# Substitutions in a nanobody designed against a Planctomycetia rhodanese-related sulfurtransferase

Target sequence: MPDSLDRLQQWYQSHCNGQWEHSNGVSIETLDNPGWSLRIDLSGTEYSGRKLDRIDNGISSAKRTWTARWIENDQFCAAGGPSTLPSLIESFFEWADSQ

Starting nanobody (VHH): QVQLVESGGGLVQAGDSLRLSCAASGRTFSKYSMGWFRQALGKEREFVAVINPSGSSTYYTDSVKGRFTISRDNAKNTVYLQMNSLKPEDTAVYYCARIAGFFDEDDTIILFVNYWGQGTQVTVSS

In silico complex, binder last:
């Protein structure tokens, strides 16, 4: 099974068509909490317009493994503690595979 | 990269009004929530206000409700804080923040901040 980073790279590459990637993409950034923020643009993909109310685990705990995911403004969004980046990426594919 | 630059701070008298601005550089301003925080001398930085990307949802800390209004102009990549009826206890450095997400649960706000501005000083004398 390819690791989460390879899978995200392949997903991004498969959506590059000379147009989509000029206004859309993927961002991974750090948070002051501390933690990670992942955003994936869904506009112009097969997932445009989909909904996801927040799903979270451990968000009010002091643990390094807290996570949250949701959709807003046609973006898949995930956030989590400092040790969670692969899990945030995997959570996108878990959601996407269930669609 | 996102850069956030606050302006509009100053020295005012109790009861006065002041409007803070925060100019955001970089792309995708309209996709993110924006917030204001403040830090008084010797205290921890505290949440003041947050606004969602469209401007349709706002949340305020209790001590500023009814006096402060957060707003945004996505065409100008700018977020504002209108501060009315200022009190000496509002004295602080005010920071703009880009918010990766915020959630309101039973009057508890949960925030994920990923970029801070440099701050602007507001001083309210009696």
């Amino acid at each position: 099974m390819p690791d989460s980073l390879d899978r995200l790279q392949q997903w991004y590459q498969s959506h590059c068509n000379g147009q989509w990637e000029h206004s859309n993409g993927v961002s991974i950034e750090t948070l002051d909490n501390p933690g990670w923020s992942l955003r994936i643009d869904l506009s112009g993909t097969e997932y445009s317009g989909r909904k996801l109310d927040r799903i979270d685990n451990g968000i009010s705990s002091a643990k390094r493994t807290w996570t949250a995911r949701w959709i807003e403004n046609d973006q898949f969004c995930a956030a989590g503690g400092p040790s969670t980046l692969p899990s945030l990426i995997e959570s996108f594919f878990e959601w996407a595979d269930s669609q | 990269q996102v850069q956030l630059v606050e302006s509009g701070g100053g020295l005012v008298q109790a009861g006065d009004s002041l409007r803070l601005s925060c100019a955001a550089s970089g792309r995708t301003f309209s996709k993110y929530s924006m917030g204001w925080f403040r830090q008084a001398l010797g205290k921890e930085r505290e949440f003041v206000a947050v606004i969602n990307p469209s401007g349709s949802s706002t949340y305020y800390t209790d001590s500023v409700k009814g006096r402060f209004t957060i707003s945004r102009d996505n065409a100008k990549n700018t977020v504002y804080l209108q501060m009315n009826s200022l009190k000496p206890e509002d004295t602080a450095v005010y920071y703009c923040a880009r918010i990766a997400g915020f959630f309101d649960e039973d009057d508890t706000i949960i925030l994920f901040v990923n970029y801070w501005g440099q701050g602007t000083q507001v001083t309210v004398s009696s």

The site is a face of target strands carrying L31, W70 and A79, bordered by charged E29, R39 and R54 and by loops bearing N33, I59 and W66. The nanobody approaches mainly through CDR3, assisted by CDR1. Structures and the effects of sequence changes are all computed, not measured. Numbering is sequential along each chain, and residues belong to the binder unless called the target's. Each step is compared with the working design, the best so far.

## 1. R98A and G101V

In CDR3, R98 forms a salt bridge with target E29, and G101 grazes target W70. The modelled interface deteriorates. V101 packs against that tryptophan, but the bridge disappears, as do CDR1 contacts with target R39. The losses may outweigh the added packing.

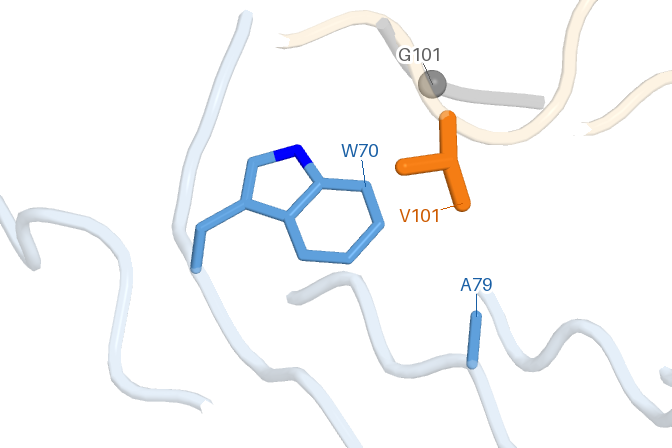
G101V near target W70 and A79, with the old side chain gray, the new one orange and target residues blue. These views use one predicted model apiece and draw its polar contacts as dashes; the text counts only contacts that most of the models share.

## 2. K31Q, Y32R and F112V

In CDR1, K31 pairs with target D41 and Y32 rests on target R39. CDR3's F112 lies against target L31, I59, W66, A68, W70 and A79. The variant is expected to be a much weaker binder, and no reliable pose emerges. Valine may underfill this hydrophobic patch, though the CDR1 substitutions could also contribute.

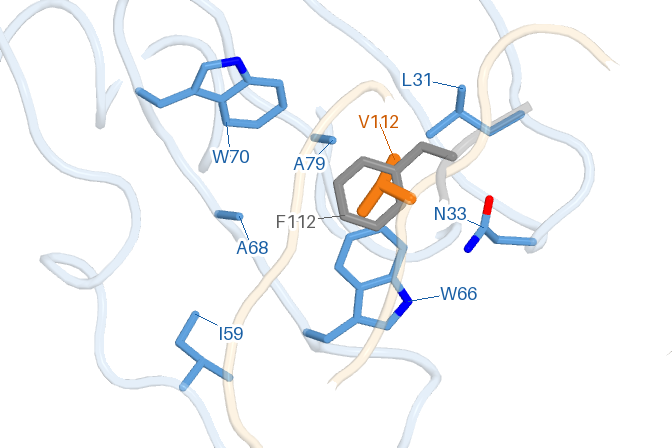
F112V with target L31, I59, W66 and W70.

## 3. K31L and F103I

K31 contacts target R39, D41 and Q75, while CDR3's F103 packs against target R54 and W70. Predicted affinity falls sharply. Leucine cannot form the salt bridge, and I103 trades target W70 for target I59. Either loss could matter.

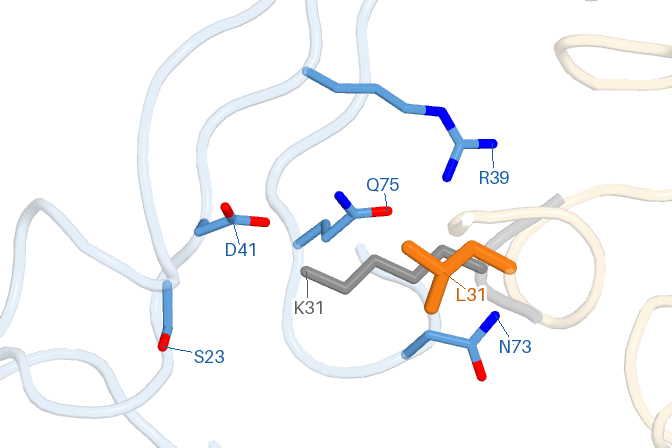
K31L with target R39, D41, N73 and Q75.

## 4. R98Y

Tyrosine replaces the arginine paired with target E29. The modelled interface is about as good as before. Y98 makes no lasting contact, but R27 takes over the salt bridge, which may compensate. The starting sequence remains the working design.

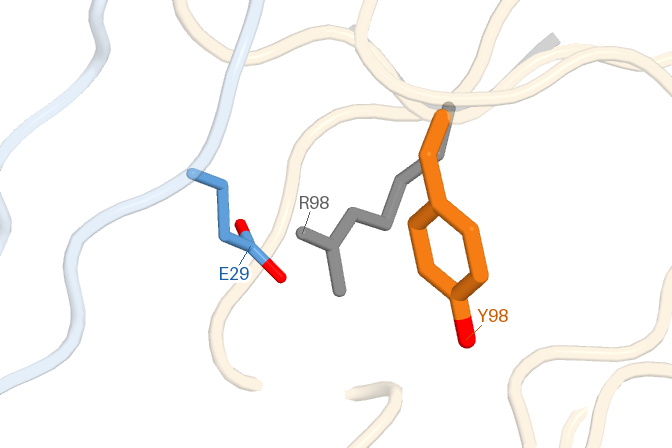
R98Y beside target E29.

## 5. F103A

This removes the ring lying against target R54 and W70. The substitution is expected to reduce affinity. A103 touches only target I59, and the salt bridge from E105 to target R54 breaks. Alanine is probably too small to support the loop's packing here.

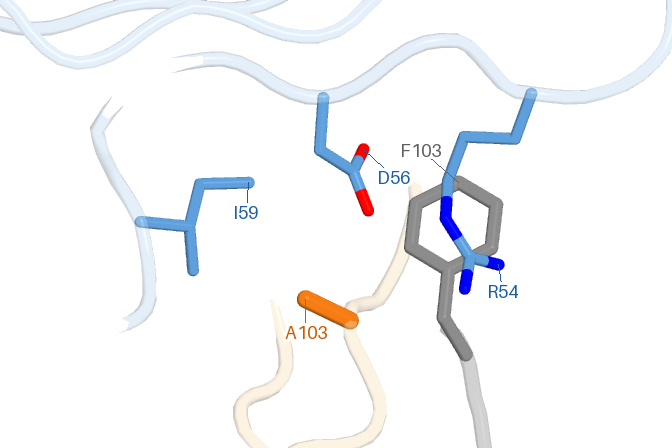
F103A with target R54, D56 and I59, the old binder overlaid on the new pose.

## 6. S30Y and N114H

CDR1's S30 skims target N73, while CDR3's N114 hydrogen-bonds to target E29 and packs against target L31. The modelled interface improves, and both substitutions enter the working design. H114 keeps those contacts and adds a hydrogen bond to target S37, whereas Y30 only brushes target S23. Histidine's longer polar reach is a plausible cause, although it is not tested alone.

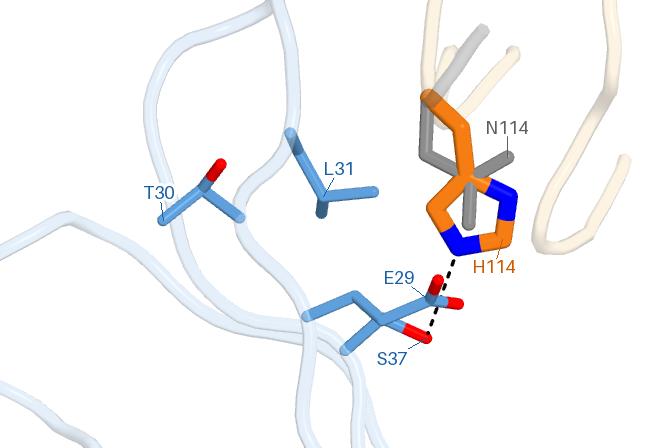
N114H with target E29, L31 and S37.

## 7. F103L, F112I and H114F

F103 contacts target R54 and W70, F112 covers the hydrophobic patch, and H114 hydrogen-bonds to target E29 and S37. Expected affinity is essentially unchanged, so the working design stays. L103 moves to target W66, I112 covers less of the patch, and E105 loses its salt bridge. Packing by F114 on target E29, L31 and S37, and by F102 on target R54, may offset these losses.

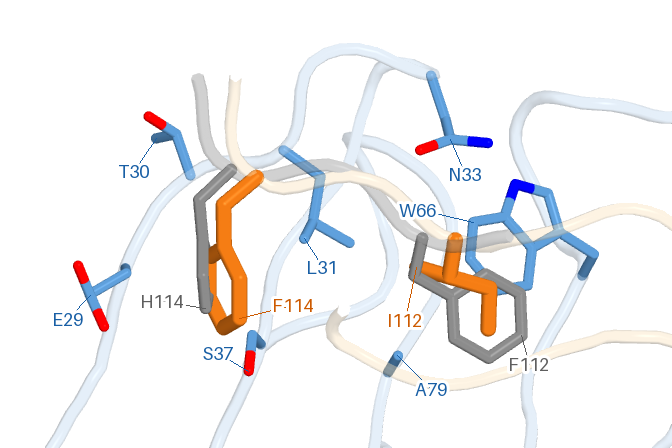
F112I and H114F with target E29, L31, S37, W66 and A79.

## 8. S54G

S54 in CDR2 has no persistent contact with the target. The modelled interface neither gains nor loses appreciably, and serine is retained. Glycine also makes no contact, consistent with a peripheral position.

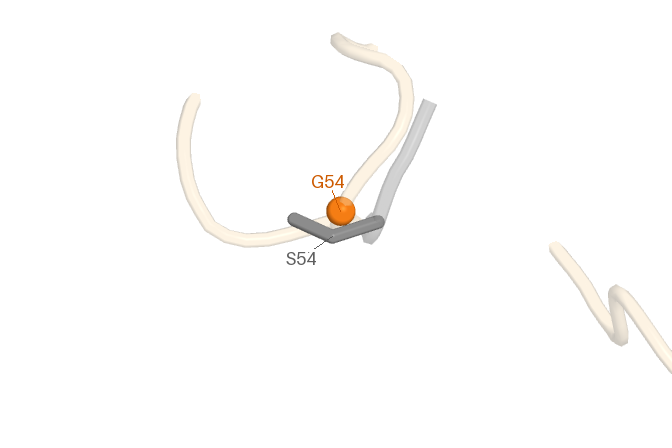
S54G, with no target residue near enough to draw.

## 9. S54K, G101A and F103L

S54 is clear of the target, G101 grazes target W70, and F103 packs against target R54 and W70. A much weaker binder is predicted. A101 now presses on the tryptophan, L103 leaves it, and K54 scarcely reaches target N73. E105 loses its salt bridge and F112 some packing, perhaps because a side chain at 101 disturbs the loop.

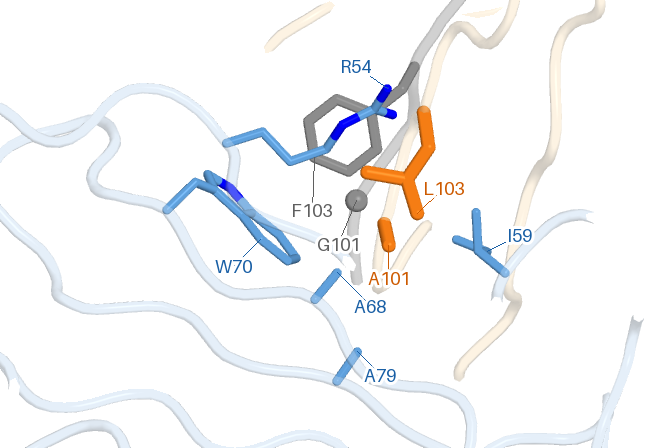
F103L and G101A with target R54, I59 and W70.

## 10. A100F

A100 in CDR3 holds target R39 through a backbone hydrogen bond. The variant is expected to be a stronger binder and becomes the working design. F100 packs against target S37, L38, R39, W70, C77, A78 and A79, and Y32 gains a hydrogen bond to target R39. The ring likely fills space over the strands that alanine leaves empty.

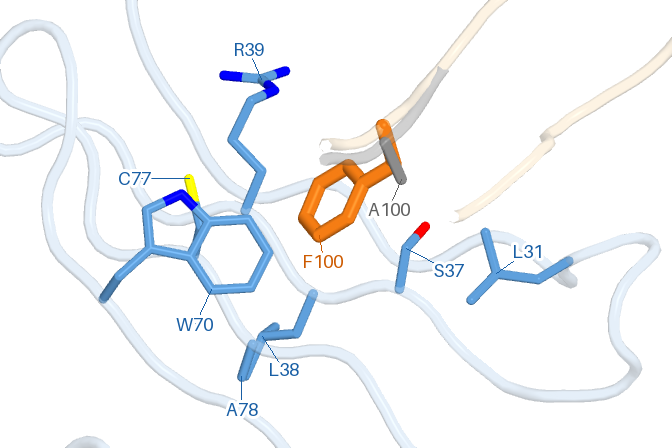
A100F with target S37, R39, W70 and C77.

## 11. K31R, Y32F and F100M

K31 pairs with target D41, Y32 hydrogen-bonds to target R39, and F100 spans the strands. The modelled interface deteriorates markedly. R31 loses the salt bridge, F32 lacks the hydrogen-bonding hydroxyl, and M100 retains only target S37, W70 and C77. All three losses may contribute.

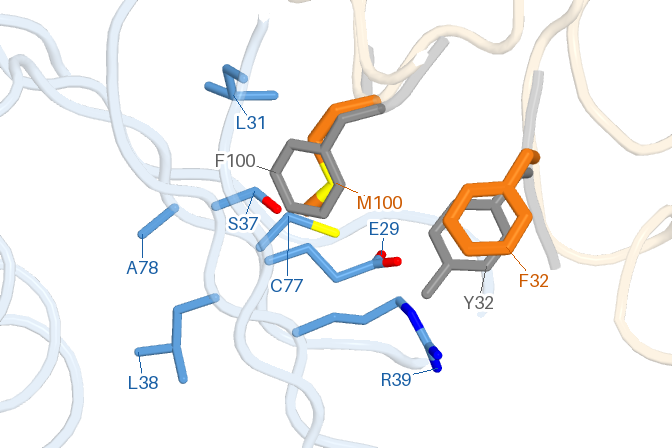
F100M and Y32F with target E29, S37, R39 and C77.

## 12. Y30L, P53K and F103L

Y30 brushes target S23, CDR2's P53 skims target E72 and N73, and F103 rests on target R54 and W70. Together the substitutions are expected to reduce affinity. K53 gains contacts with target E72 and Q75, but L30 makes none and L103 loses target W70. The added contacts apparently fail to compensate.

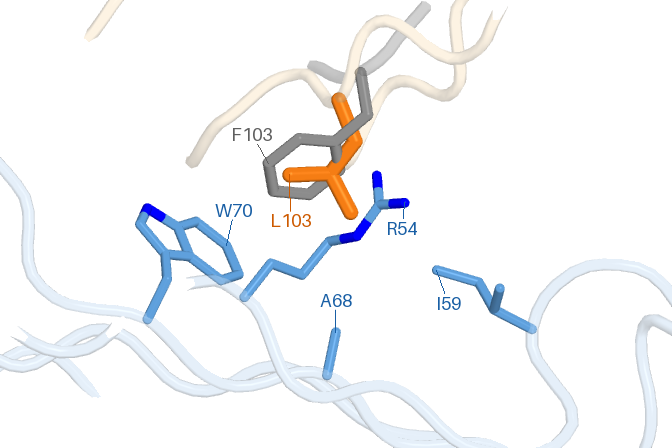
F103L with target R54, I59 and W70.

## 13. K31R and L111R

K31 pairs with target D41 close to the like-charged target R39, and the backbone of CDR3's L111 hydrogen-bonds to target N33. Expected affinity drops steeply. R31 keeps the bridge but packs against target R39, while R111 reaches target I59 and approaches target R54. F100 and F103 both lose packing. Repulsion between arginines at either position is a possible cause.

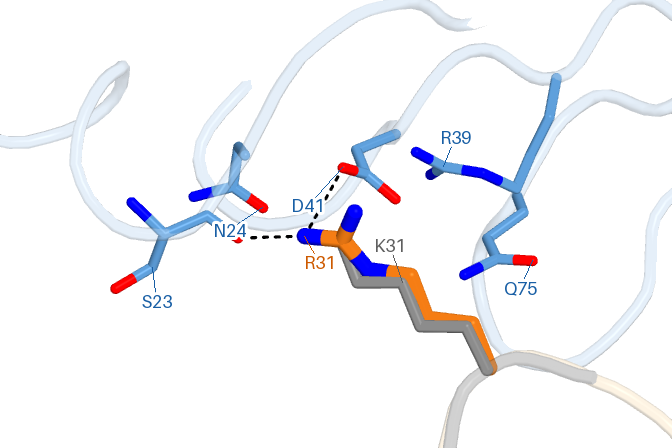
K31R with target S23, R39 and D41.

## 14. Y30S, D104E and L111R

Y30 brushes target S23, CDR3's D104 has no lasting contact, and L111 holds target N33 through its backbone. This combination is expected to enhance affinity, and all three substitutions are carried forward. S30 and E104 make no stable contacts. R111 packs against target N33, I59 and W66 and hydrogen-bonds to the backbone of target G58, I59 and S61. Arginine suits such a loop, offering a long stem for packing and several hydrogen-bond donors. The contrast with step 13 suggests that K31R was harmful there, or that R111 depends on its context.

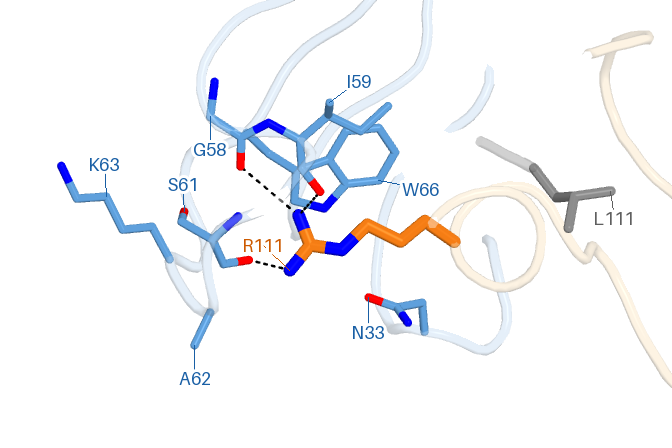
L111R with target N33, G58, I59, S61 and W66, the old binder overlaid on the new pose.

## 15. R111P and F112R

R111 grips the target loop around I59, and F112 covers the adjoining hydrophobic patch. The variant is expected to be a far weaker binder, with no dependable pose. Proline cannot donate hydrogen bonds, and arginine brings charge to a nonpolar surface, so either could be disruptive.

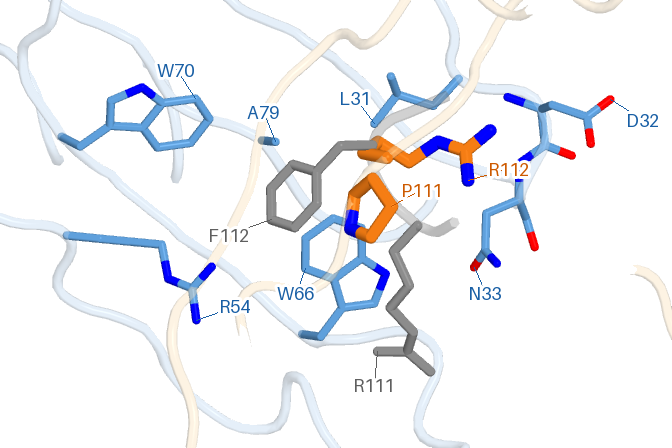
F112R and R111P with target N33, W66, W70 and A79, overlaid on the earlier pose.

## 16. R111L

Leucine returns in place of the arginine bonded to the backbone of target G58, I59 and S61. The modelled interface deteriorates. L111 has only a backbone hydrogen bond to target N33. This single reversal supports a real contribution from arginine in the prediction, probably through its hold on the loop.

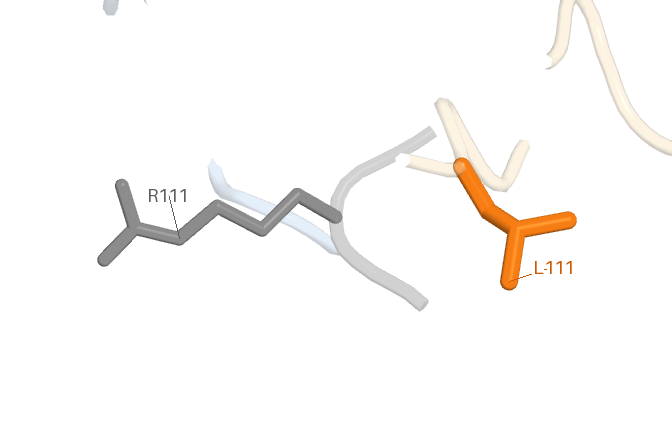
R111L, the old binder overlaid on the new pose, with no target residue near enough to draw.

## 17. G101L and R111T

G101 grazes target W70 and E72, while R111 engages the target loop. A large reduction in affinity is expected. The pose shifts, L101 takes F103's place against target W70, and E105 loses its salt bridge. T111 bonds only to target N33. Crowding at 101 may compound the loss of the loop contacts.

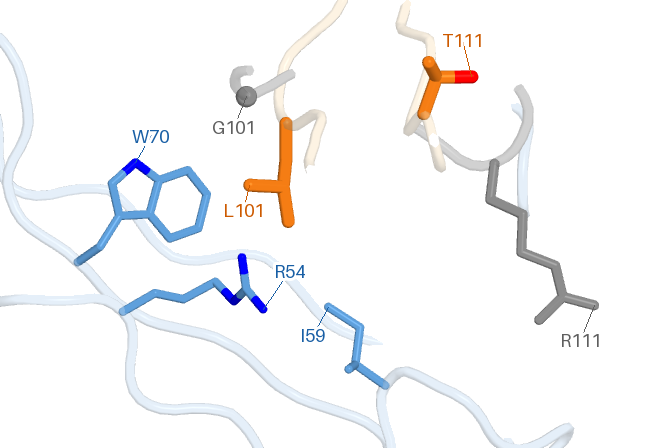
R111T and G101L with target R54, I59 and W70, the old binder overlaid on the new pose.

## 18. F102M, F103Y and H114Y

The backbone of CDR3's F102 hydrogen-bonds to target E72, F103 packs against target R54 and W70, and H114 contacts target L31 and S37. The modelled interface deteriorates greatly. M102 and Y114 preserve their predecessors' contacts, but Y103 loses target W70 and R111 its hydrogen bond to target I59. These modest changes do not readily explain so large a decline.

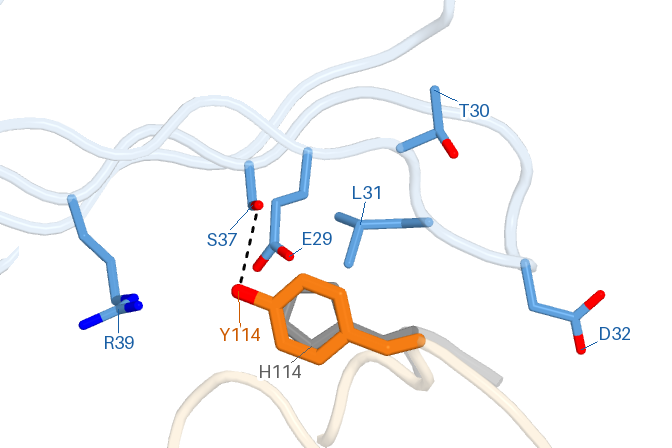
H114Y with target E29, L31 and S37.

## The final design and what the target favors

The best design comes from step 14 and carries A100F, D104E, L111R and N114H. It is expected to be a much stronger binder than the starting nanobody, and its interface is predicted with confidence.

Final sequence: QVQLVESGGGLVQAGDSLRLSCAASGRTFSKYSMGWFRQALGKEREFVAVINPSGSSTYYTDSVKGRFTISRDNAKNTVYLQMNSLKPEDTAVYYCARIFGFFEEDDTIIRFVHYWGQGTQVTVSS

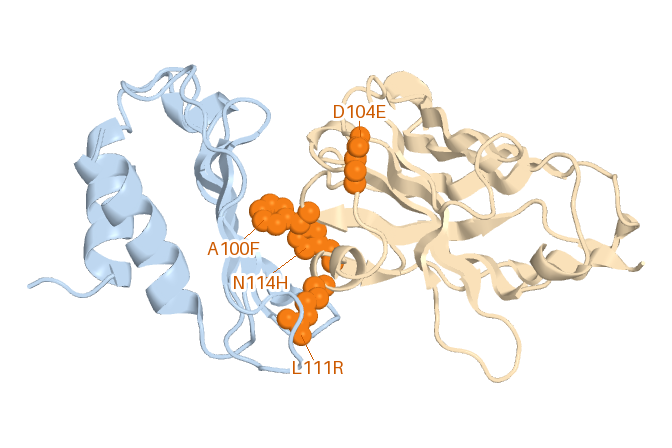
The final complex, with the target pale blue, the binder pale orange and side chains differing from the start as orange spheres.

The predictions favor an interface carried by CDR3, with phenylalanine at 100 over the target strands, at 103 against target R54 and W70, and at 112 on the hydrophobic patch. Leucine at 103 and isoleucine at 112 are tolerated only in the variant that also has F114. Arginine is favored at 111 to engage the backbone of target G58, I59 and S61. Histidine at 114 suits target L31 and S37, though its benefit is not isolated. Around this core, R98 and E105 pair with target E29 and R54, and Y32 hydrogen-bonds to target E29 and R39.

The predictions argue against alanine at 103 and against giving up R111. Every variant that replaces K31, enlarges G101, or puts valine or arginine at 112 also fares worse, although each carries other substitutions, so these cautions are less certain.